Researcher: The target is glycerol-3-phosphate cytidylyltransferase from Bacteria, and the binder is an 86-residue minibinder.
Target sequence: MYKIGYTQGVFDMFHIGHLKLINRAKKQCETLIVGVNSDNLVKKYKKKTPVIGELERAEIVRNLKSVDECIIVSTLDKVELCNKYQFDVVFIGDDWKGNKRWIQTEKDLEKCGKGVKVVYLPYTPNISSTILRSEKHCIKQV
Starting binder, our first template: GDEVREEVVALAEEQEEAARRRGDRLAKLFKVMAQMARRADDEEDLREVLQLARRLARSGLRAFESTLKELDEVQRRFRRDNGDDQ

Predicted complex (target, then binder):
Amino acid sequence: MYKIGYTQGVFDMFHIGHLKLINRAKKQCETLIVGVNSDNLVKKYKKKTPVIGELERAEIVRNLKSVDECIIVSTLDKVELCNKYQFDVVFIGDDWKGNKRWIQTEKDLEKCGKGVKVVYLPYTPNISSTILRSEKHCIKQV
Amino acid sequence: GDEVREEVVALAEEQEEAARRRGDRLAKLFKVMAQMARRADDEEDLREVLQLARRLARSGLRAFESTLKELDEVQRRFRRDNGDDQ
Repeated sequence: MYKIGYTQGVFDMFHIGHLKLINRAKKQCETLIVGVNSDNLVKKYKKKTPVIGELERAEIVRNLKSVDECIIVSTLDKVELCNKYQFDVVFIGDDWKGNKRWIQTEKDLEKCGKGVKVVYLPYTPNISSTILRSEKHCIKQV
Repeated sequence: GDEVREEVVALAEEQEEAARRRGDRLAKLFKVMAQMARRADDEEDLREVLQLARRLARSGLRAFESTLKELDEVQRRFRRDNGDDQ
């Protein structure tokens, strides 16, 4: 059981998969902080802004039973965020396991504070199979 | 006096705009809730969507409670300044 956990996402068009990932993260930490990517952050790496604005996306996330603190973030840099929010673990879906950026992020976080862990949680692509098969967006920069 | 009238008018106009913004936000949020409910695969998922919808609704109610406190304060001052008007 970690003391402070962190997970981050766009959470555009919030769905059951998002909910289950957050619930799984909360089971492994006492306090869960969730970062919601700002509209501007998403725009920087995509041609489009999210369908739902950051204030509404954060409002949904802030009202989840498993979320203790919700912040709107303007960076993907987990070391910067660790220095500010001092979390002990970052949770991310296991669809990112082996990704080069996340391998480097794991190394960078080991040097942050007392060593921040990265925990890969089961990602269930068929939590709502209709959404996943319809090629509906799920912006996956975390 | 005229100062109370202007205060009531200003507060009412401010509240009209705030209510419009809250309504627009809540409509977007409940549109997302409806989509989640349509795609819930089992009763447990649907129950969690209902819990989220209820929490979102309660957050909206707290905003109206704050508005009510402001109105109560204006009413208290109005009774004190003008005596009874009934």
Structures and outcomes alike come from a structure prediction model, and no experiment has checked them.

Researcher: First round, four changes to the template: M33L, E48Q, L52F and R55Q. Would you expect them to help this binder engage the target?

Modeller: No, they should hinder engagement, and by a large margin in the predictions. The template stays. In it, binder Met33 on helix 2 lies against target Ile60. On helix 3, Glu48 packs on Leu19 and hydrogen-bonds Asn23, Leu52 covers Asn63 and Leu64, and Arg55 hydrogen-bonds the backbone of Asn63. The variant has no reliable predicted pose, so its new contacts are unknown. One plausible factor is that Gln48 and Gln55 both give up a charge, but the four changes can't be separated.

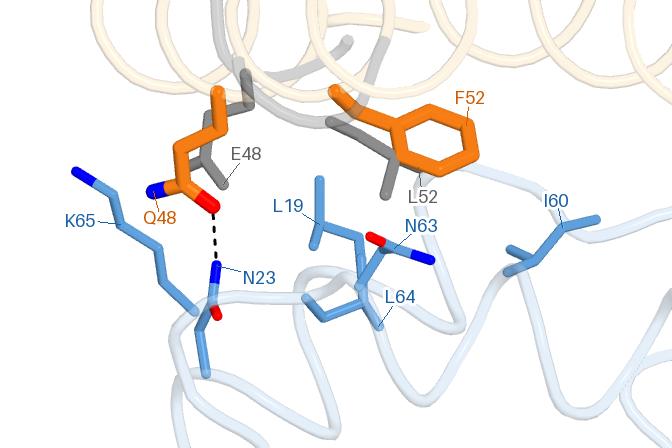
E48Q and L52F on the binder, old side chains in gray and new ones in orange, with target residues Leu19, Asn23, Ile60, Asn63, Leu64 and Lys65 in blue. Dashes in these pictures mark polar contacts in a single prediction; the text counts only contacts that most of the models share.

Researcher: Next round, same template: L29R with R55K. Does the pair reduce the binder's affinity for the target?

Modeller: Yes, the predicted affinity drops, and the template is kept. Leu29, on helix 2, packs on target Glu56, Glu59 and Ile60. Arginine might be expected to like the two glutamates, yet it also puts a charge where an oily side chain met Ile60, which may be the cost. Lys55 keeps the positive charge of Arg55, which held the backbone of Asn63. The model doesn't settle on a pose, so neither change can be blamed alone.

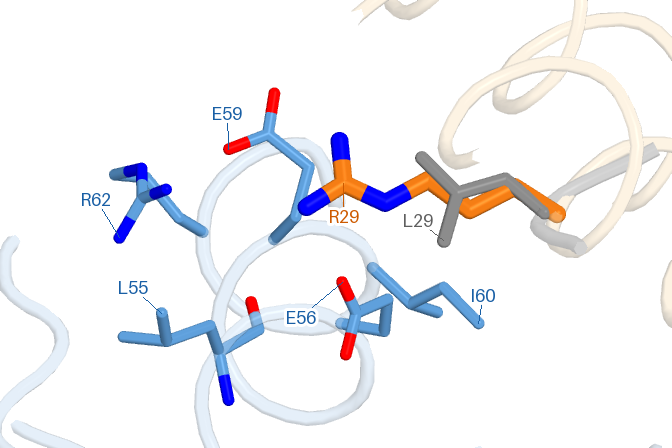
L29R laid onto the earlier design's pose, near target Leu55, Glu56, Glu59, Ile60 and Arg62.

Researcher: Quick question on the next round: do E48A, Q51E, L56M and S59P together make the binder bind the target better?

Modeller: No, it is predicted to bind worse, so the template doesn't change. Ala48 is too small and too plain to replace what Glu48 does at Leu19 and Asn23. Leu56 packs on target Glu59 and Asn63, Ser59 hydrogen-bonds Glu59, and Gln51 only brushes Lys65. Losing the Glu48 interactions is a reasonable suspect, but with no dependable pose the other three can't be cleared.

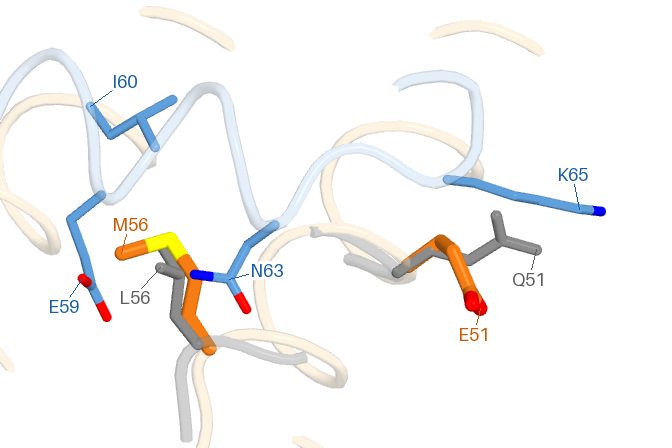
L56M and Q51E on helix 3 of the binder, beside target Glu59, Ile60, Asn63 and Lys65.

Researcher: Now D41W and R55I on that template. What's the likely effect?

Modeller: Likely a loss in binding, and a large one as modelled. The template stands. Asp41, in the loop after helix 2, is only within reach of target Asn126, so tryptophan there swaps a small acid for a bulky aromatic. Ile55 has no polar group in its side chain, so it can't make Arg55's hydrogen bond to the backbone of Asn63. That lost bond may contribute; the pose is too uncertain to say how much.

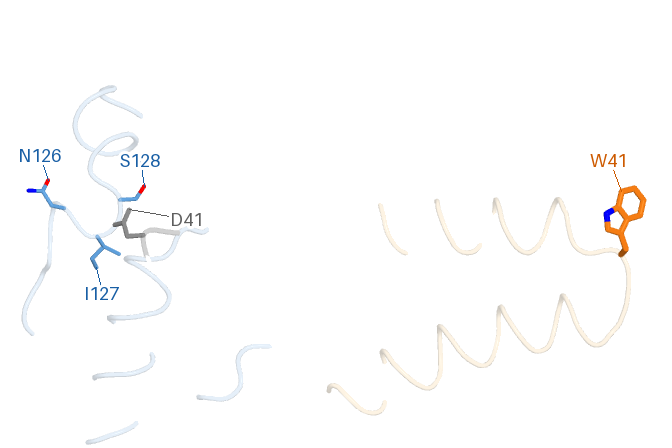
D41W laid onto the earlier design's pose, near target Asn126, Ile127 and Ser128.

Researcher: The next round has four changes: A10R, Q15L, V32I and R39D. Could they cost the binder some of its grip on the target?

Modeller: No, the predicted grip stays about as before, and with no gain the template is retained. Positions 10 and 15, on helix 1, don't touch the target before or after. Ile32 packs on Phe14, Ile52 and Ile60 just as Val32 did, which fits one oily side chain replacing another. Residue 39, at the end of helix 2, goes from grazing Ser128 to grazing Ile16 and Ile127. A few extra contacts appear elsewhere, including Met36 on Leu19, without a predicted benefit.

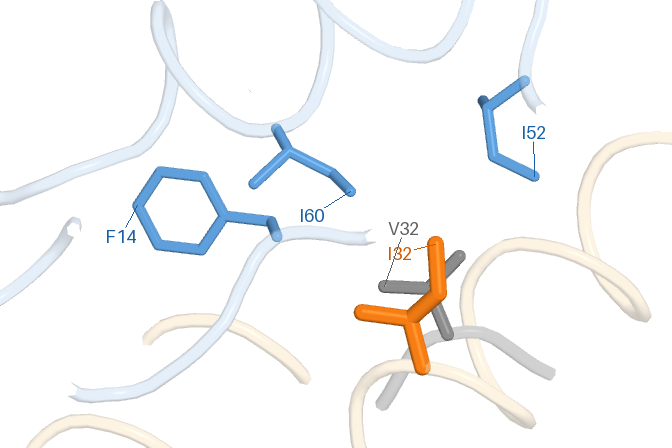
V32I on helix 2 of the binder, against target Phe14, Ile52 and Ile60.

Researcher: Rate M36L plus L56S: helps, hurts, or neutral?

Modeller: Hurts, and badly, according to the predictions; the template holds. Met36 lies on target Phe14 and His15, while Leu56 packs on Glu59 and Asn63. Leu36 is still oily, but Ser56 is small and polar, so it probably covers less of that surface. No trustworthy pose comes out for the variant, and the two effects stay tangled.

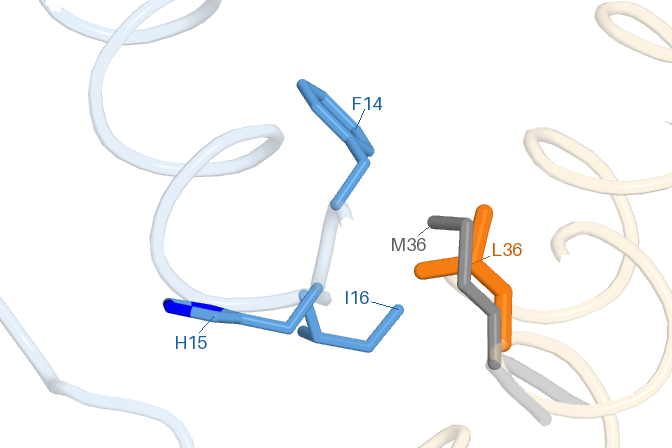
M36L on helix 2 of the binder, near target Phe14, His15 and Ile16.

Researcher: Would you expect R25Y and L52T to help the binder engage the target?

Modeller: No, they should hinder engagement, the model suggests, so the template remains. Arg25, in the loop before helix 2, forms a salt bridge with target Glu56. Tyrosine has no positive charge to keep it. Thr52 is also smaller and more polar than the leucine that covers Asn63 and Leu64. Either loss could matter, and the variant's pose is too unsure to choose.

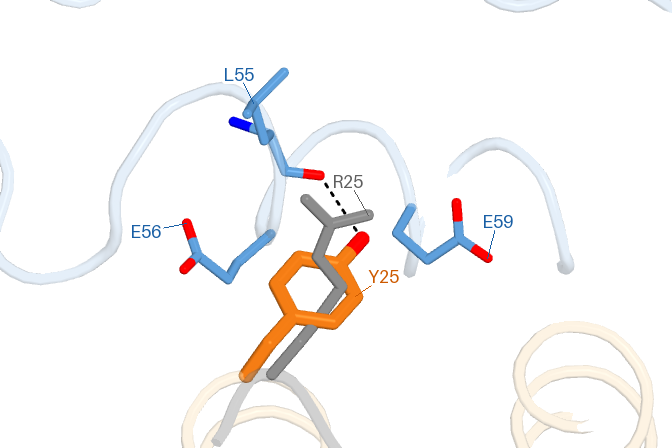
R25Y in the binder's loop before helix 2, near target Leu55, Glu56 and Glu59.

Researcher: The next round pairs R39D with S59P. Does it reduce the binder's affinity for the target?

Modeller: No, it is predicted to raise it, and this variant becomes the template. Asp39 now hydrogen-bonds target Ser128, which Arg39 only grazed. Pro59 gives up Ser59's hydrogen bond to Glu59. Around them, Val32 reaches Met13, Met36 reaches Leu19 and Glu48 reaches Lys65, though Leu29 leaves Glu59 and Asp45 leaves Ile16. The new Ser128 bond may help, but the pair was only judged together.

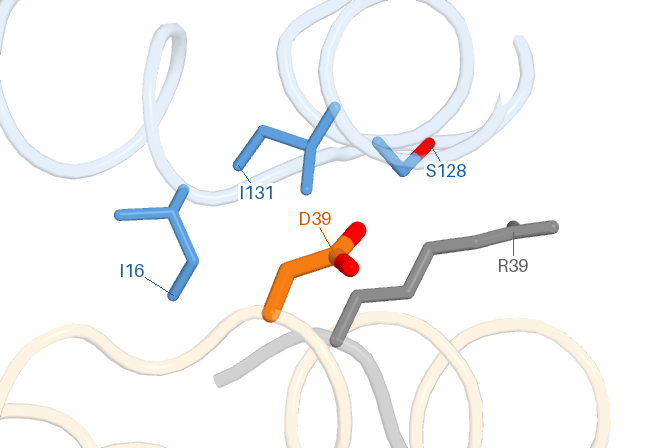
R39D at the end of the binder's helix 2, near target Ser128, Ile16 and Ile131.

Researcher: Quick one on the new template: do V32L, M33I, L52N and L56T make the binder bind the target better?

Modeller: No, it binds far worse in the predictions, and the template is unchanged. All four positions touch Ile60: Val32 also packs on Met13, Phe14 and Ile52, Leu52 on Asn63 and Leu64, and Leu56 on Glu59 and Asn63. Asn52 and Thr56 put polar groups where leucines covered the target, a likely part of the damage. Leu32 and Ile33 stay oily, and their share can't be read without a firm pose.

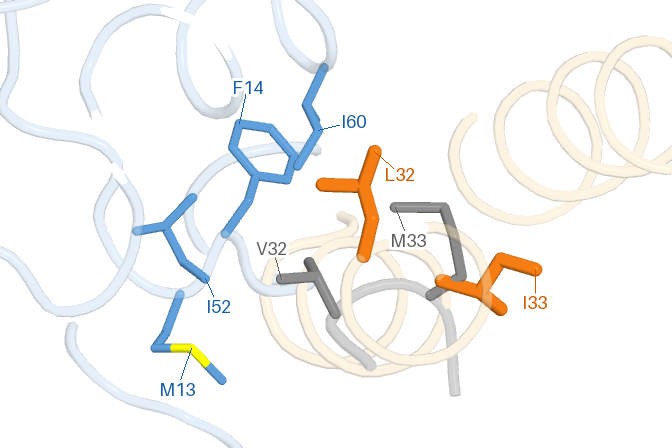
V32L and M33I laid onto the earlier design's pose, near target Met13, Phe14, Ile52 and Ile60.

Researcher: What's the likely effect of K31E, Q35Y, D39N and D41L?

Modeller: Likely a loss in binding, a large one by the model's reckoning, so the template stays put. Asp39 hydrogen-bonds Ser128, and Asp41 now forms a salt bridge with target Lys20. Leu41 can't keep that bridge because it has no charge, which may be one cause. Asn39 is still polar but uncharged. Lys31 and Gln35 have no steady contact with the target, and the variant's own contacts can't be trusted.

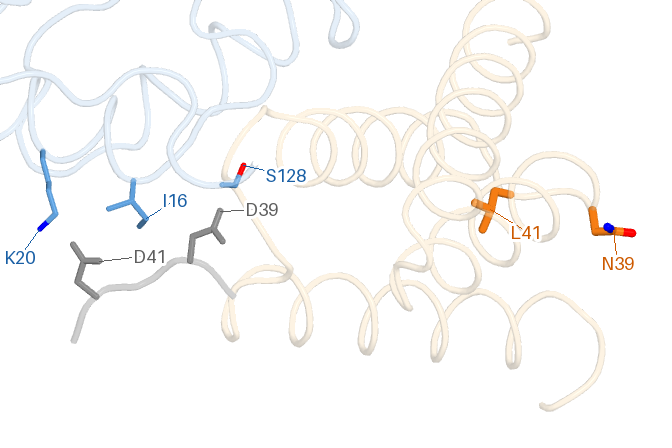
D39N and D41L laid onto the earlier design's pose, near target Ile16, Lys20 and Ser128.

Researcher: Could E48D and L52A cost the binder some of its grip on the target?

Modeller: Yes, the predicted grip loosens a great deal, and the template is kept. Glu48 packs on Leu19 and Lys65, hydrogen-bonds Asn23 and forms a salt bridge with Lys65. Asp48 has the same charge on a shorter side chain, so it may not reach as well. Ala52 is much smaller than the leucine that covers Ile60, Asn63 and Leu64. Both shrink the contact surface, and no clear pose tells them apart.

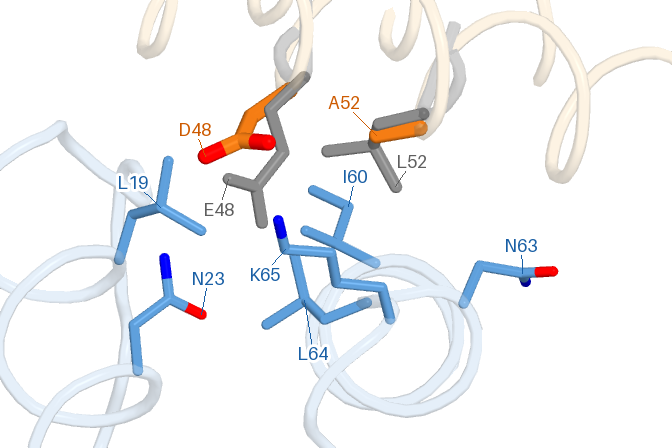
E48D and L52A laid onto the earlier design's pose, near target Leu19, Asn23, Ile60, Asn63, Leu64 and Lys65.

Researcher: Rate Q51D with K69A: helps, hurts, or neutral?

Modeller: Helps, on the predictions, and the variant takes over as the template. Neither position, 51 on helix 3 or 69 on helix 4, has a steady target contact before or after. Elsewhere, Asp45 packs on Ile16 again, while Arg25 comes close to target Arg62, a like charge that should not help. These contacts don't really explain the gain.

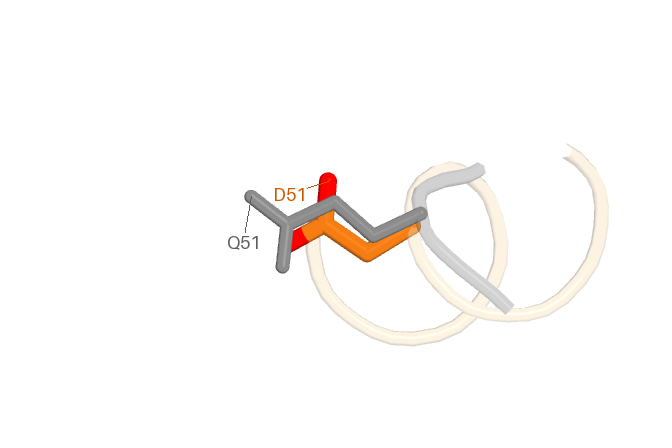
Q51D on helix 3 of the binder, with no target residue close enough to be drawn.

Researcher: On that template, would you expect V4I, A18V, L26R and F64L to help the binder engage the target?

Modeller: Yes, they should help, with a large predicted gain, and this becomes the template. Positions 4, 18 and 64 don't touch the target. Arg26, on helix 2, comes near target Glu56 and Glu59, where its positive charge should suit. The whole pose also shifts: Leu29 reaches Ile52, Ala40 packs on Ile16 and Asp42 forms a salt bridge with Lys20, while Val32 leaves Ile52 and Arg25 loses a salt bridge with Glu59. Which change drives this is not isolated.

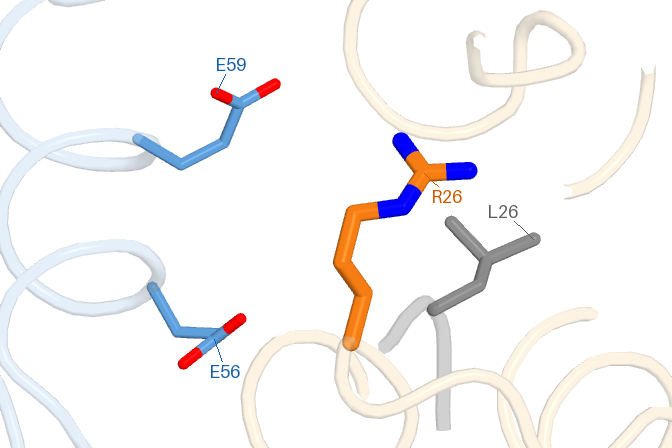
L26R on helix 2 of the binder, near target Glu56 and Glu59.

Researcher: Does Q35R together with D72E reduce the binder's affinity for the target?

Modeller: Yes, it is predicted to reduce it sharply, and the template stays. Gln35 skims Ser128 and Ser129; Arg35 skims Met13 instead, an oily neighbour that offers a charge little. Residue 72 touches nothing on the target either way. Arg25 stops packing on Glu56, Leu29 leaves Ile52 and Ala40 leaves Ile16, although Lys28 gains a hydrogen bond to the backbone of Val51. The contacts only partly account for so large a drop.

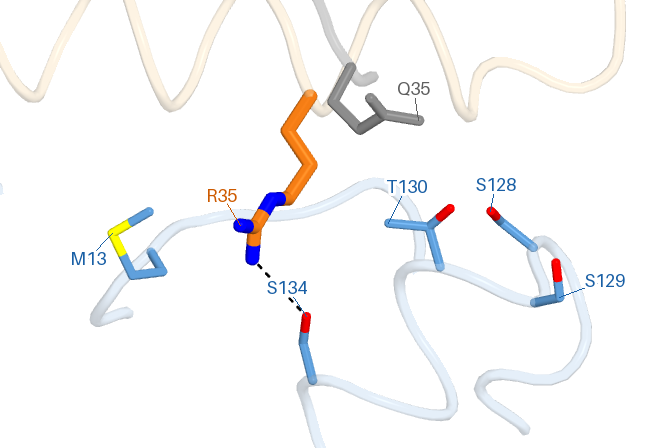
Q35R on helix 2 of the binder, near target Met13, Ser128, Ser129, Thr130 and Ser134.

Researcher: Quick question: do E48S and L56M make the binder bind the target better?

Modeller: No, it binds much worse as predicted, so the template is retained. Ser48 still packs on Leu19 and hydrogen-bonds Asn23, but it has no charge, so the salt bridge with Lys65 is gone. Glu44 also lets go of Lys65, and Asp39 loses Ser128. Met56 actually touches more, adding Ile60 and Asn63 to Glu59. The lost charge at 48 is the likelier problem, though the pair isn't split.

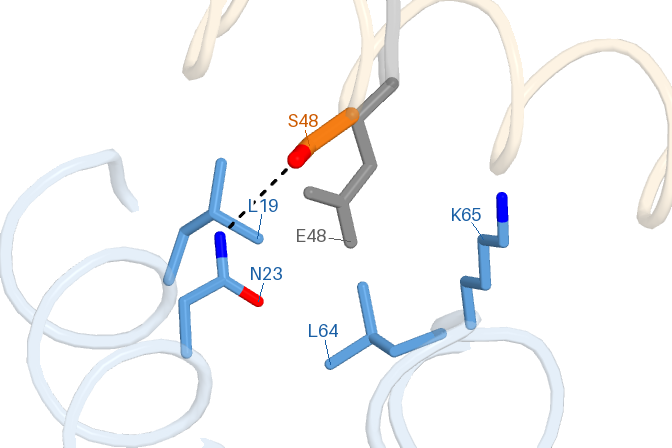
E48S on helix 3 of the binder, near target Leu19, Asn23, Leu64 and Lys65.

Researcher: And A10R with V32L: what's the likely effect?

Modeller: Likely a loss in binding, the model indicates, and the template remains. Arg10 is clear of the target, as Ala10 was. Val32 packs on Met13 and Phe14, but Leu32 keeps only Met13, and Ala40 loses Ile16. Leucine is just as oily, so its different shape may be what fits poorly here, though Arg10 isn't ruled out.

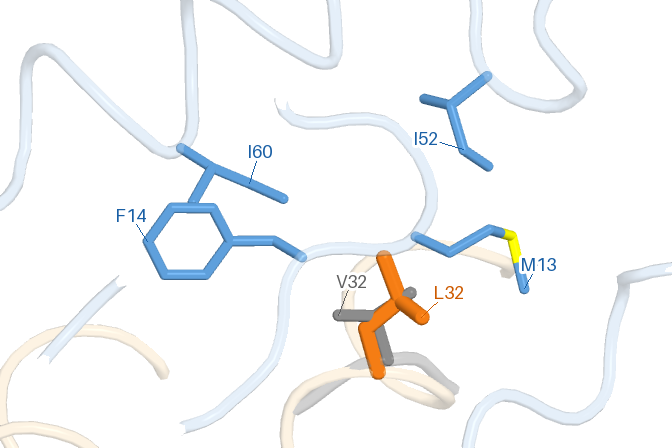
V32L on helix 2 of the binder, near target Met13, Phe14, Ile52 and Ile60.

Researcher: So which design stands at the end?

Modeller: The one that came from V4I, A18V, L26R and F64L, which also carries R39D, S59P, Q51D and K69A. It is predicted to be far better than the start.
Final binder sequence: GDEIREEVVALAEEQEEVARRRGDRRAKLFKVMAQMARDADDEEDLREVLDLARRLARPGLRALESTLAELDEVQRRFRRDNGDDQ

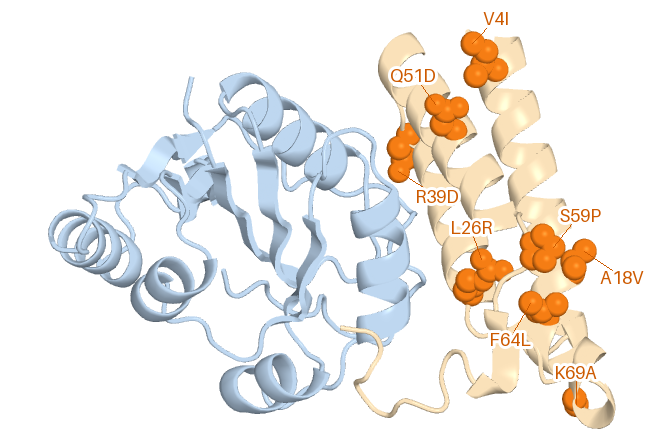
The whole final complex, target in pale blue and binder in pale orange, with the side chains that differ from the start as orange spheres.

Researcher: What does this target want from a binder?

Modeller: The predictions favor an oily face bordered by matched charges.

On helix 2, keep Leu29, Val32 and Met36 against Met13, Phe14, Ile16, Leu19, Ile52 and Ile60. Isoleucine at 32 looks tolerable; leucine there appears only in losing rounds. On helix 3, keep Leu52 and Leu56 by Glu59, Asn63 and Leu64. Every replacement tried at either position sits in a losing round, always with other changes.

For charge, the predictions favor acids facing Lys20 (Asp41, Asp42, Asp45) and Lys65 (Glu44, Glu48), Arg25 facing Glu56, and Asp39 by Ser128. Glu48 looks demanding: glutamine, alanine, aspartate and serine all fall in losing rounds. So do glutamine, lysine and isoleucine in place of Arg55, which holds the backbone of Asn63.

Avoid small or polar stand-ins for the leucines, and avoid neutral ones for the charged residues that pair with the target. Positions off the interface still deserve attention, since some winning rounds include changes there that contacts can't explain.